# Fitting a minibinder to an antiporter regulatory subunit

An exposed, partly greasy protein surface poses a chemical problem: a binder must cover its hydrophobic side chains without stranding the neighboring charges and backbone groups away from water. Here that surface belonged to a cation:proton antiporter regulatory subunit from Paenibacillaceae, possibly one domain of it, and the binder was an 86-residue helical miniprotein. All structures and outcomes came from computational prediction, and none was confirmed by experiment.

Target: MEIKVGESSHARGKTIANLQLWQQTGATIIALRRGTEISISPGPHVILREDDILVVVGDEQVQRRTDLFINQAAET

Starting design: SNEPEEKLIKRIRKVFKKFAKVFNKFRALKNLKKRAKRYIRGLEELKKEAKDEGDEELEEAIEKLKKNFKENVKIYLKYSDDDDDD

Here is the predicted structure of the unmutated complex.
Amino acid sequence: MEIKVGESSHARGKTIANLQLWQQTGATIIALRRGTEISISPGPHVILREDDILVVVGDEQVQRRTDLFINQAAET
Amino acid sequence: SNEPEEKLIKRIRKVFKKFAKVFNKFRALKNLKKRAKRYIRGLEELKKEAKDEGDEELEEAIEKLKKNFKENVKIYLKYSDDDDDD
């Protein structure tokens, strides 16, 4: 499963550690796609940007939770 | 060219899929430290599978995933921030 960090995503501007993805969804980030580059197992201090693509692993339930979690808009 | 990274990603997904039942068993646990410890043991099983297949690149990638996982969840093998007493 691959999830784009959208313009309105609350993940934008957070480090991978601060996102708390595994704690919230159970997903593990195995790679980060940024432009034409791929980073295997990006470190906890990497700051997420708009249009970054998170490559994650998990079962179908984890993937659904992750999609909902990342695609939540930051605006209210 | 990102072909080596794409192939590595595919191999990582395959080994996670093979062991998916191990990872799913523990997601309902409320104690984050216990959940994280069991997840780390699951990653160690994936690393062993890669070693048994002779895939050193995959083995190293899983080790990096384990190290980054520990830092991402700020979990030490000992429970220092758990306020549950015995």

The site spanned strands bearing target I30, I38, I40 and V57, a helix bearing W22, and loops bearing S41, P44 and D59. Each mutant was built on the best design so far and compared with it. Below, residues belong to the binder unless assigned to the target.

## R13V, R27T and L65S

R13 had hydrogen-bonded to the backbone of target M1 and V56, R27 had formed a salt bridge with target D59, and L65 had packed on target I30 and S41. Predicted binding went sharply downward. V13 reached target I30, but T27 lost the bridge and S65 only grazed target S41. Removing hydrophobic cover at 65 was one plausible cost.

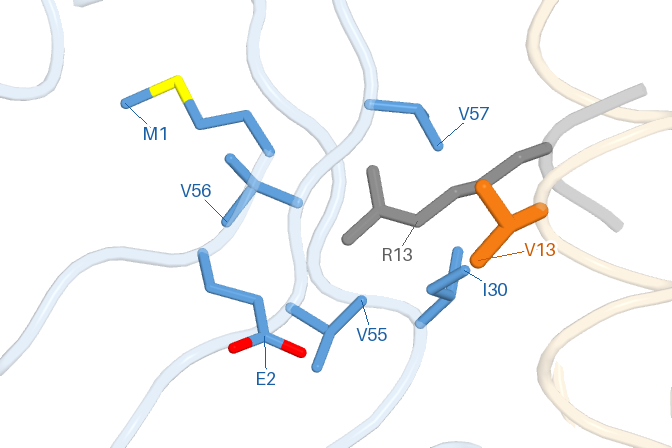
R13V near target M1, I30 and V56, with the old side chain gray, the new one orange and target residues blue. Only one of the repeated predictions is pictured each time, with dashes for its possible hydrogen bonds; the description keeps to bonds found in a majority of the models.

## R35I, L65F and N72Y

R35 had rested on target W22, L65 on target I30 and S41, and N72 on target P44. According to the model, these mutations decreased binding. F65 kept its partners and Y72 added target A17, but I35 had no stable contact. Losing arginine's long reach to the tryptophan may have outweighed the added packing.

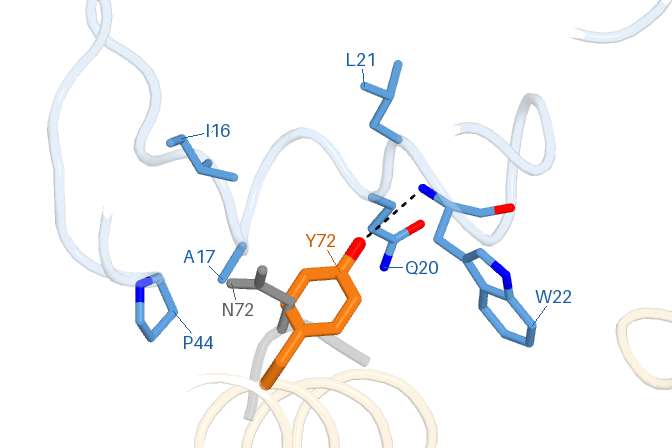
N72Y near target A17, W22 and P44.

## E6K, F16G and R35K

E6 had formed a salt bridge with target R33 and touched target I38, F16 had covered target V57, and R35 had lain against target W22. With these mutations, the target was expected to be held much more weakly. K35 kept its contact, while K6 and G16 scarcely met the target. Charge reversal near an arginine and replacement of a ring with helix-weakening glycine were both likely liabilities.

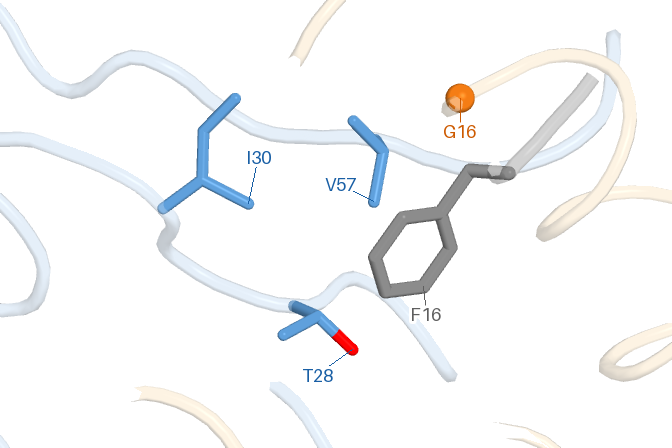
F16G near target T28, I30 and V57.

## A36G, Y39I and A61L

A36 and Y39 had packed on target W22, Y39 also hydrogen-bonding to target T28, while A61 had brushed target I40. The predicted direction was steeply downward. No reliable complex emerged, so disrupted packing around the tryptophan was only a possible explanation.

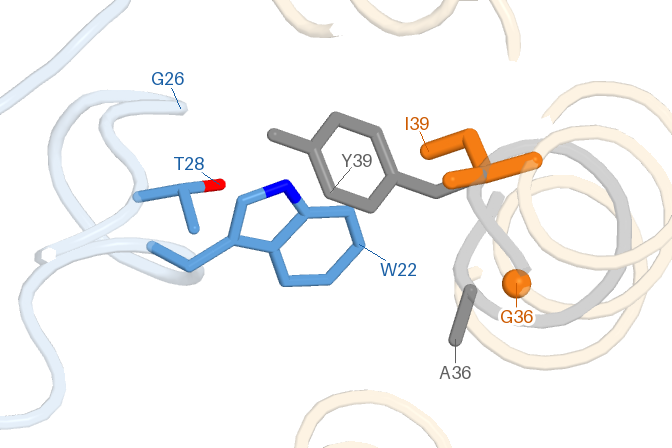
Y39I and A36G near target W22 and T28, overlaid on the earlier design's pose.

## E5T, L8K and L32M

E5 had touched target I38 and I40, L8 target I40, and L32 target W22 and Q23. The model indicated a large decrease in binding and could not place the binder confidently. Lysine at 8 may have put a charge where the target offered only hydrocarbon.

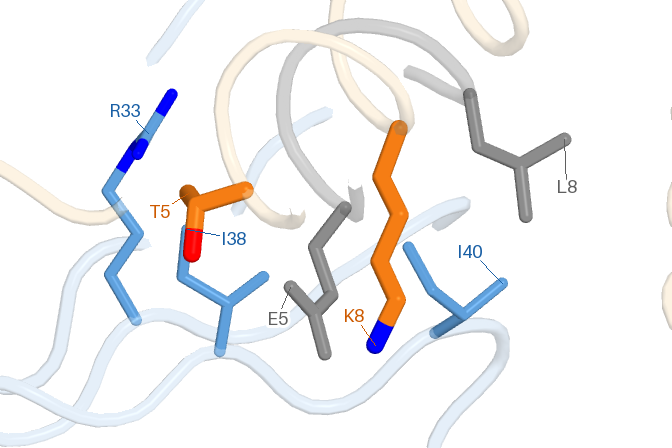
E5T and L8K near target I38 and I40, overlaid on the earlier design's pose.

## R13K and L65I

R13 had bonded to the backbone of target M1 and V56, and L65 had contacted target I30 and S41. This mutant was predicted to hold the target about equally tightly. K13 made only glancing contacts, and I65 retained target I30. The arginine's hydrogen bonds appeared dispensable, unless isoleucine compensated.

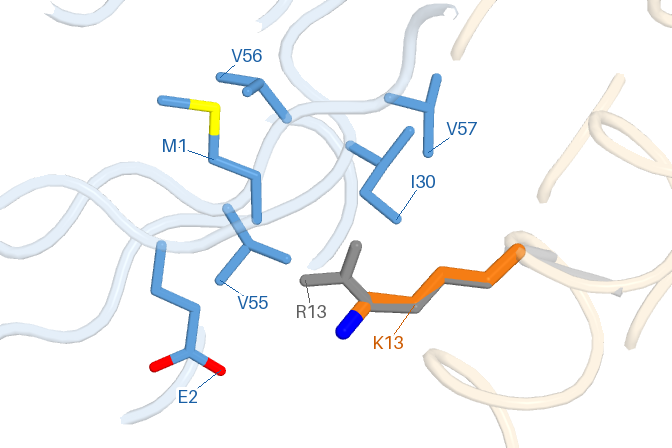
R13K near target M1, E2 and V56.

## R13Y and E71Y

R13 had supplied those same backbone bonds, and E71 had packed on target P44 and hydrogen-bonded to target H45. Computed binding showed no clear shift. Y13 lay on target V57, and Y71 on target P44 and H45. Aromatic packing perhaps offset the lost hydrogen bonds.

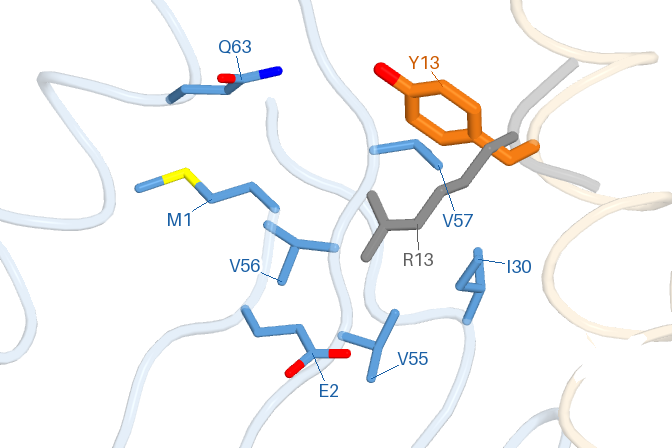
R13Y near target M1, V56 and V57.

## R27H and E71Q

R27 had paired with target D59 but sat near the like-charged target R65, and E71 had contacted target P44 and H45. In the model, binding was essentially unaffected. H27 grazed target R65, and Q71 kept only target P44. Losing an attraction and a repulsion together at 27 may have canceled out.

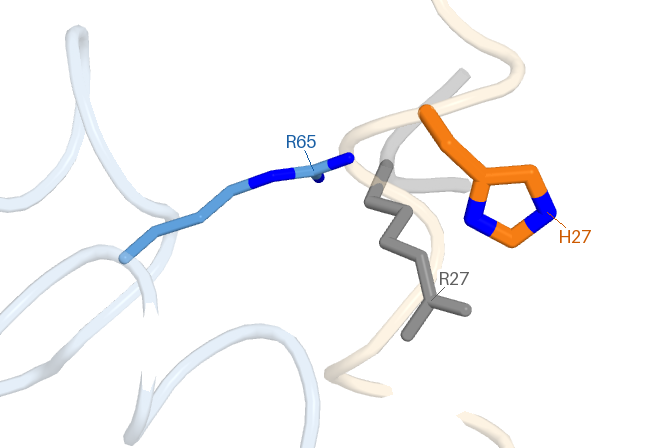
R27H near target R65, with the old binder overlaid on the new pose.

## E6L, A61Y and L65Y

E6 had paired with target R33, A61 had brushed target I40, and L65 had covered target I30 and S41. Adopting these mutations was expected to loosen the hold greatly. Y61 bonded to the backbone of target I30 and Y65 reached target T28, but L6 had no stable partner, and N2 and L8 lost theirs. The lost salt bridge or the two bulky rings may have dislodged the start of helix 1.

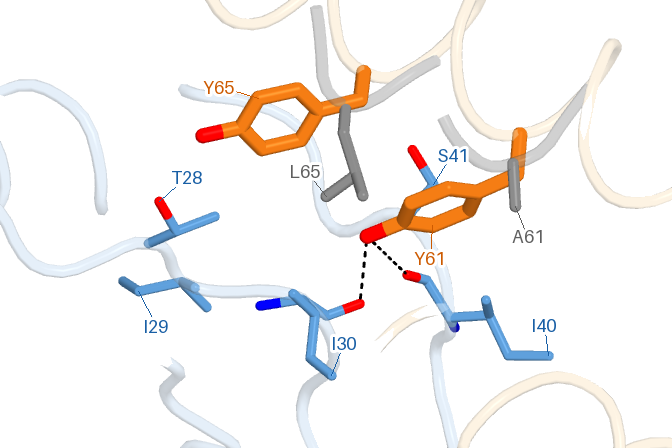
L65Y and A61Y near target T28, I30, I40 and S41.

## I12E, N24T and F69Y

I12 had packed on target I30, N24 had hydrogen-bonded to target D59, and F69 had touched target W22. Predicted binding fell steeply, with no trustworthy pose. Burying a carboxylate against an isoleucine is costly, which made I12E a natural suspect.

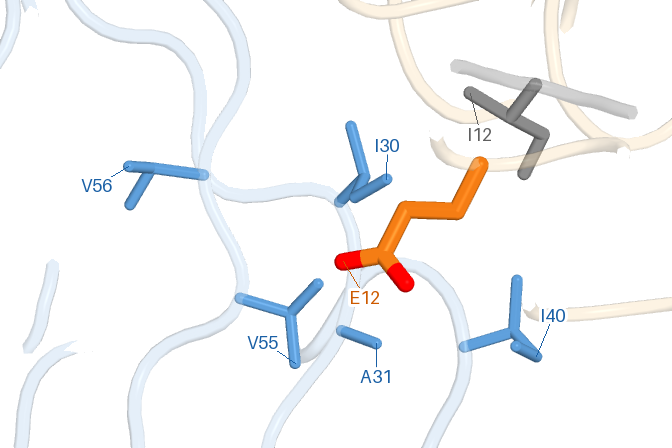
I12E near target I30 and I40, overlaid on the earlier design's pose.

## I12N, R13E and R27Y

I12 had covered target I30, R13 had bonded to the target's backbone, and R27 had paired with target D59. According to the model, binding decreased greatly, and the binder's placement was uncertain. Position 12 had again turned polar, and E13 might also have repelled target E2.

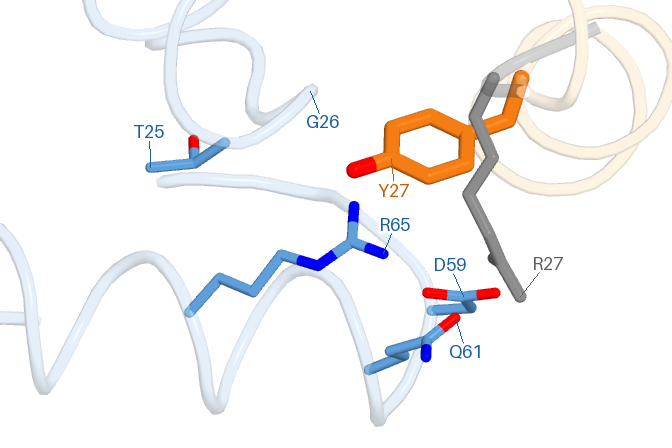
R27Y near target D59 and R65, overlaid on the earlier design's pose.

## N24K and L65I

N24 had hydrogen-bonded to target D59, and L65 had packed on target I30 and S41. This mutant was predicted to hold the target more tightly and became the best design so far. I65 kept target I30, while K24 only skimmed target D59. Since L65I with R13K had changed little, lysine's attraction to the aspartate may have helped, though no salt bridge appeared.

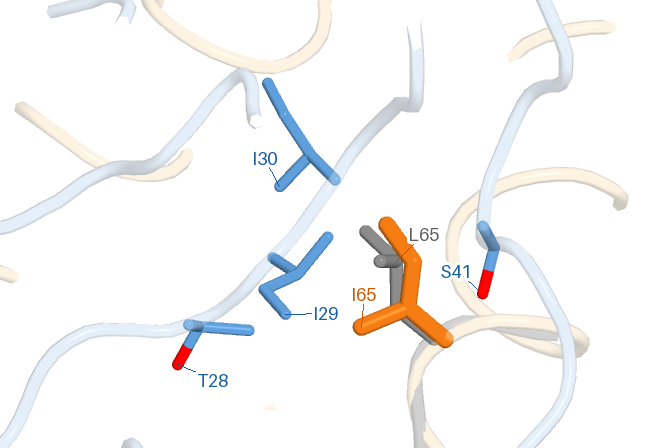
L65I near target I30 and S41.

## E5K, A20E and V22L

E5 had rested on target I38, while A20 and V22 had lacked stable target contacts. Predicted binding moved upward, and all three mutations were carried forward. K5 packed on target I38 and I40 and bonded to the backbone of target I38, plausibly using both its hydrocarbon stem and its amine. E20 touched target D59 despite their like charges, and L22 made no steady contact, so the credit remained uncertain.

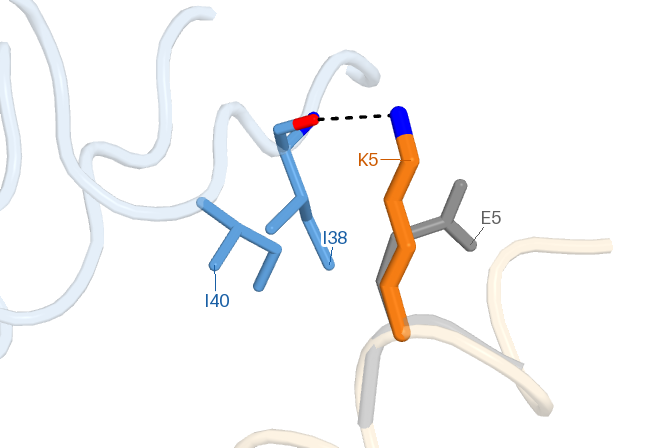
E5K near target I38 and I40.

## L8V, I12L and N72I

L8 had packed on target I40 and I12 on target I30, while N72 had lightly touched target I16, A17, Q23 and P44. The model left binding about unchanged, and the mutations were not kept. V8 and L12 preserved their contacts, and I72 settled on target A17 and P44. These positions seemed to tolerate modest changes in hydrophobic shape.

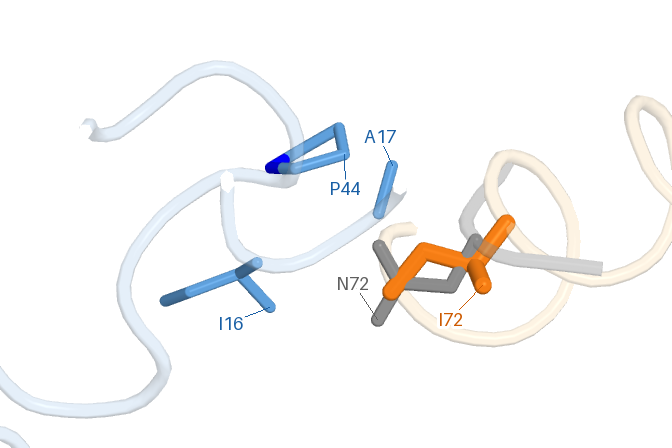
N72I near target I16, A17 and P44.

## L8V and Y39F

L8 had covered target I40, and Y39 had packed on target W22 and bonded to target T28. The expected hold on the target was about the same, and neither mutation was kept. V8 only brushed its partner, F39 packed on both of its own, and Y76 gained target A17 and N18. The ring at 39 apparently mattered more than its hydroxyl.

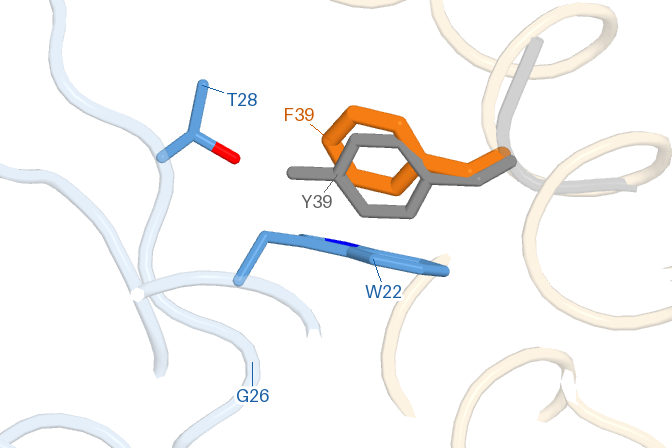
Y39F near target W22 and T28.

## L8V, R13I and K24R

L8 had packed on target I40, R13 had grazed several target strand residues in this design, and K24 had skimmed target D59. Computed binding went downward. V8 lost steady contact, I13 met target I30, and R24 still only skimmed the aspartate. L8V had been tolerated twice, which cast more suspicion on the other two mutations.

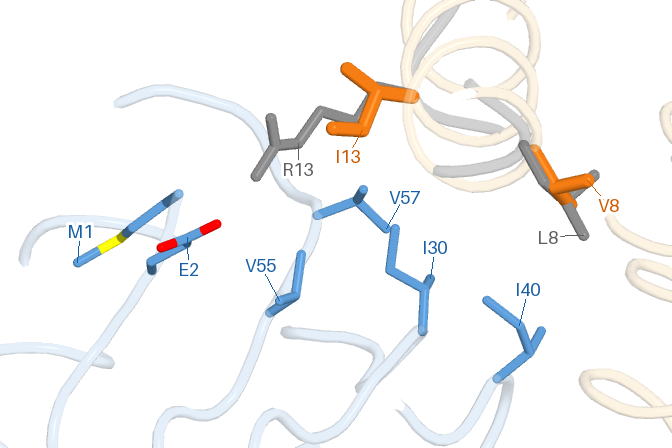
R13I and L8V near target I30, I40 and V57.

## F26V, R27L and N72I

F26 had lacked a stable target contact, and N72 had made only light ones. R27 had paired with target D59, bonded to target Q61 and packed on target V62, close to target R65. According to the model, these mutations increased binding, giving a new best design so far. V26 still had no steady partner, L27 packed on target W22 and G26, and I72 on target A17 and P44. Covering the tryptophan while removing a repulsion may have been worth more than the salt bridge.

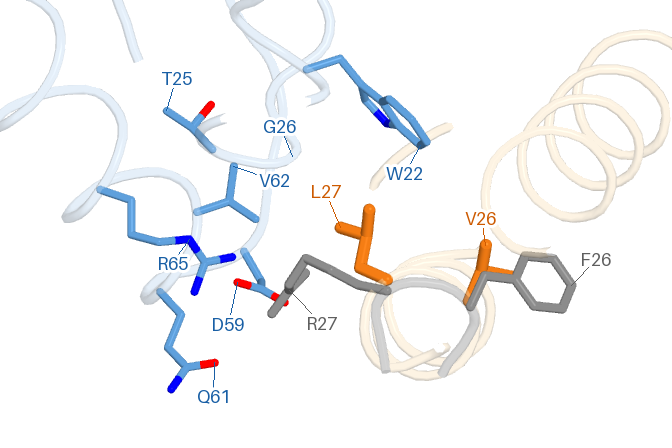
R27L and F26V near target W22, G26, D59 and R65.

## R13I, Y39H and N68D

R13 had bonded to the target's backbone, Y39 had contacted target W22 and T28, and N68 had bonded to both backbone and side chain of target S41. The target was predicted to be held more weakly. I13 met target I30 and H39 hydrogen-bonded to target W22 and T28, but L27 lost the tryptophan. D68 lost the backbone bond, probably because aspartate lacks asparagine's donor group.

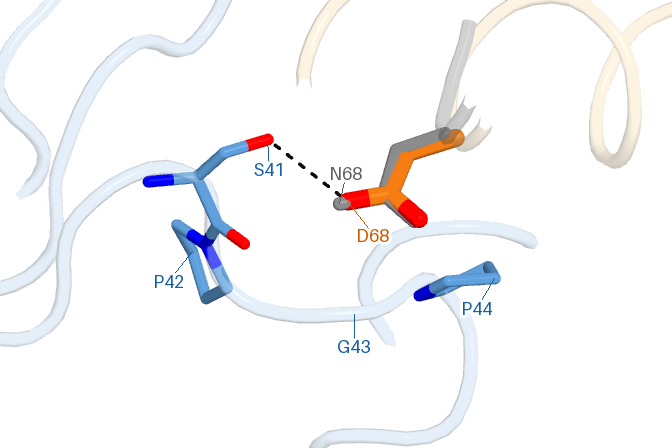
N68D near target S41 and P44.

## E6S, L27R and Y39L

E6 had paired with target R33, L27 had packed on target W22 and G26, and Y39 had contacted target W22 and T28. Predicted binding dropped sharply, and no dependable pose remained. Earlier designs had accommodated R27, so losing the acid at 6 or the ring at 39 seemed the likelier cause.

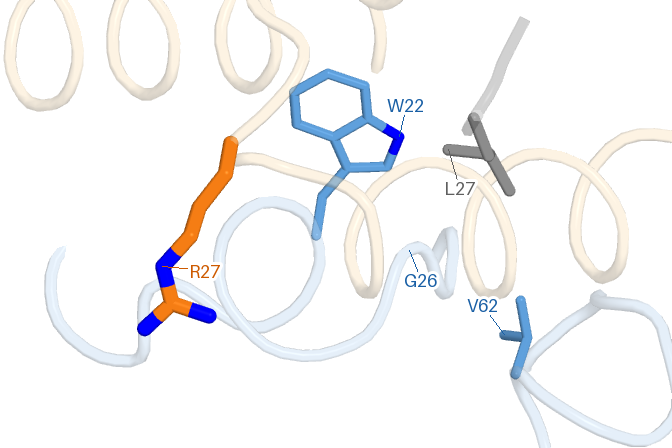
L27R near target W22 and G26, overlaid on the earlier design's pose.

## The resulting design

The best design overall carried E5K, A20E, V22L, N24K, F26V, R27L, L65I and N72I. It was predicted to bind far better than the start, with a confidently modelled interface.

Final design: SNEPKEKLIKRIRKVFKKFEKLFKKVLALKNLKKRAKRYIRGLEELKKEAKDEGDEELEEAIEKIKKNFKEIVKIYLKYSDDDDDD

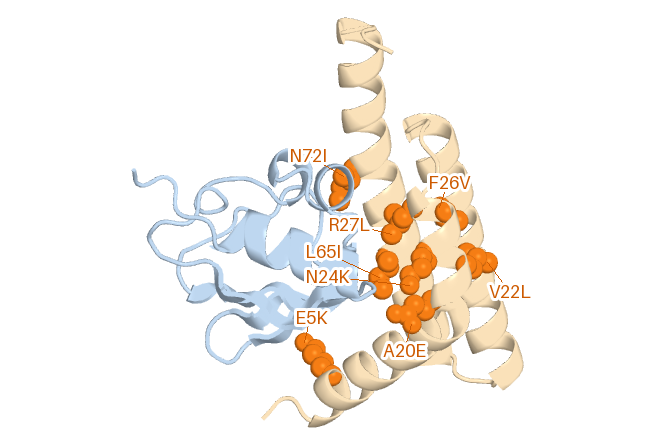
The final complex, with the target pale blue, the binder pale orange and side chains that differ from the start as orange spheres.

## What this target wants from a binder

The predictions favored hydrophobic cover in two regions. Over target I30, I40 and V57 lay L8, I9, I12, F16 and I65, with leucine also acceptable at 12 and 65. Around target W22 clustered L27, L32, R35, A36, F69 and a tyrosine or phenylalanine at 39. Nearby, I72 covered target A17 and P44.

Around this core, the predictions favored an acid at 6 for target R33, asparagine at 68 for target S41, and lysines at 5 and 24 near target I38 and D59. Position 13 accepted arginine, lysine or tyrosine, and 71 tolerated tyrosine or glutamine.

The predictions disfavored mutants with polar residues at 8 or 12, glycine at 16 or 36, serine or an aromatic at 65, an aliphatic residue at 39, or valine, isoleucine or glutamate at 13. Because mutations always came in groups, these preferences remained inferences, strongest where several mutants agreed.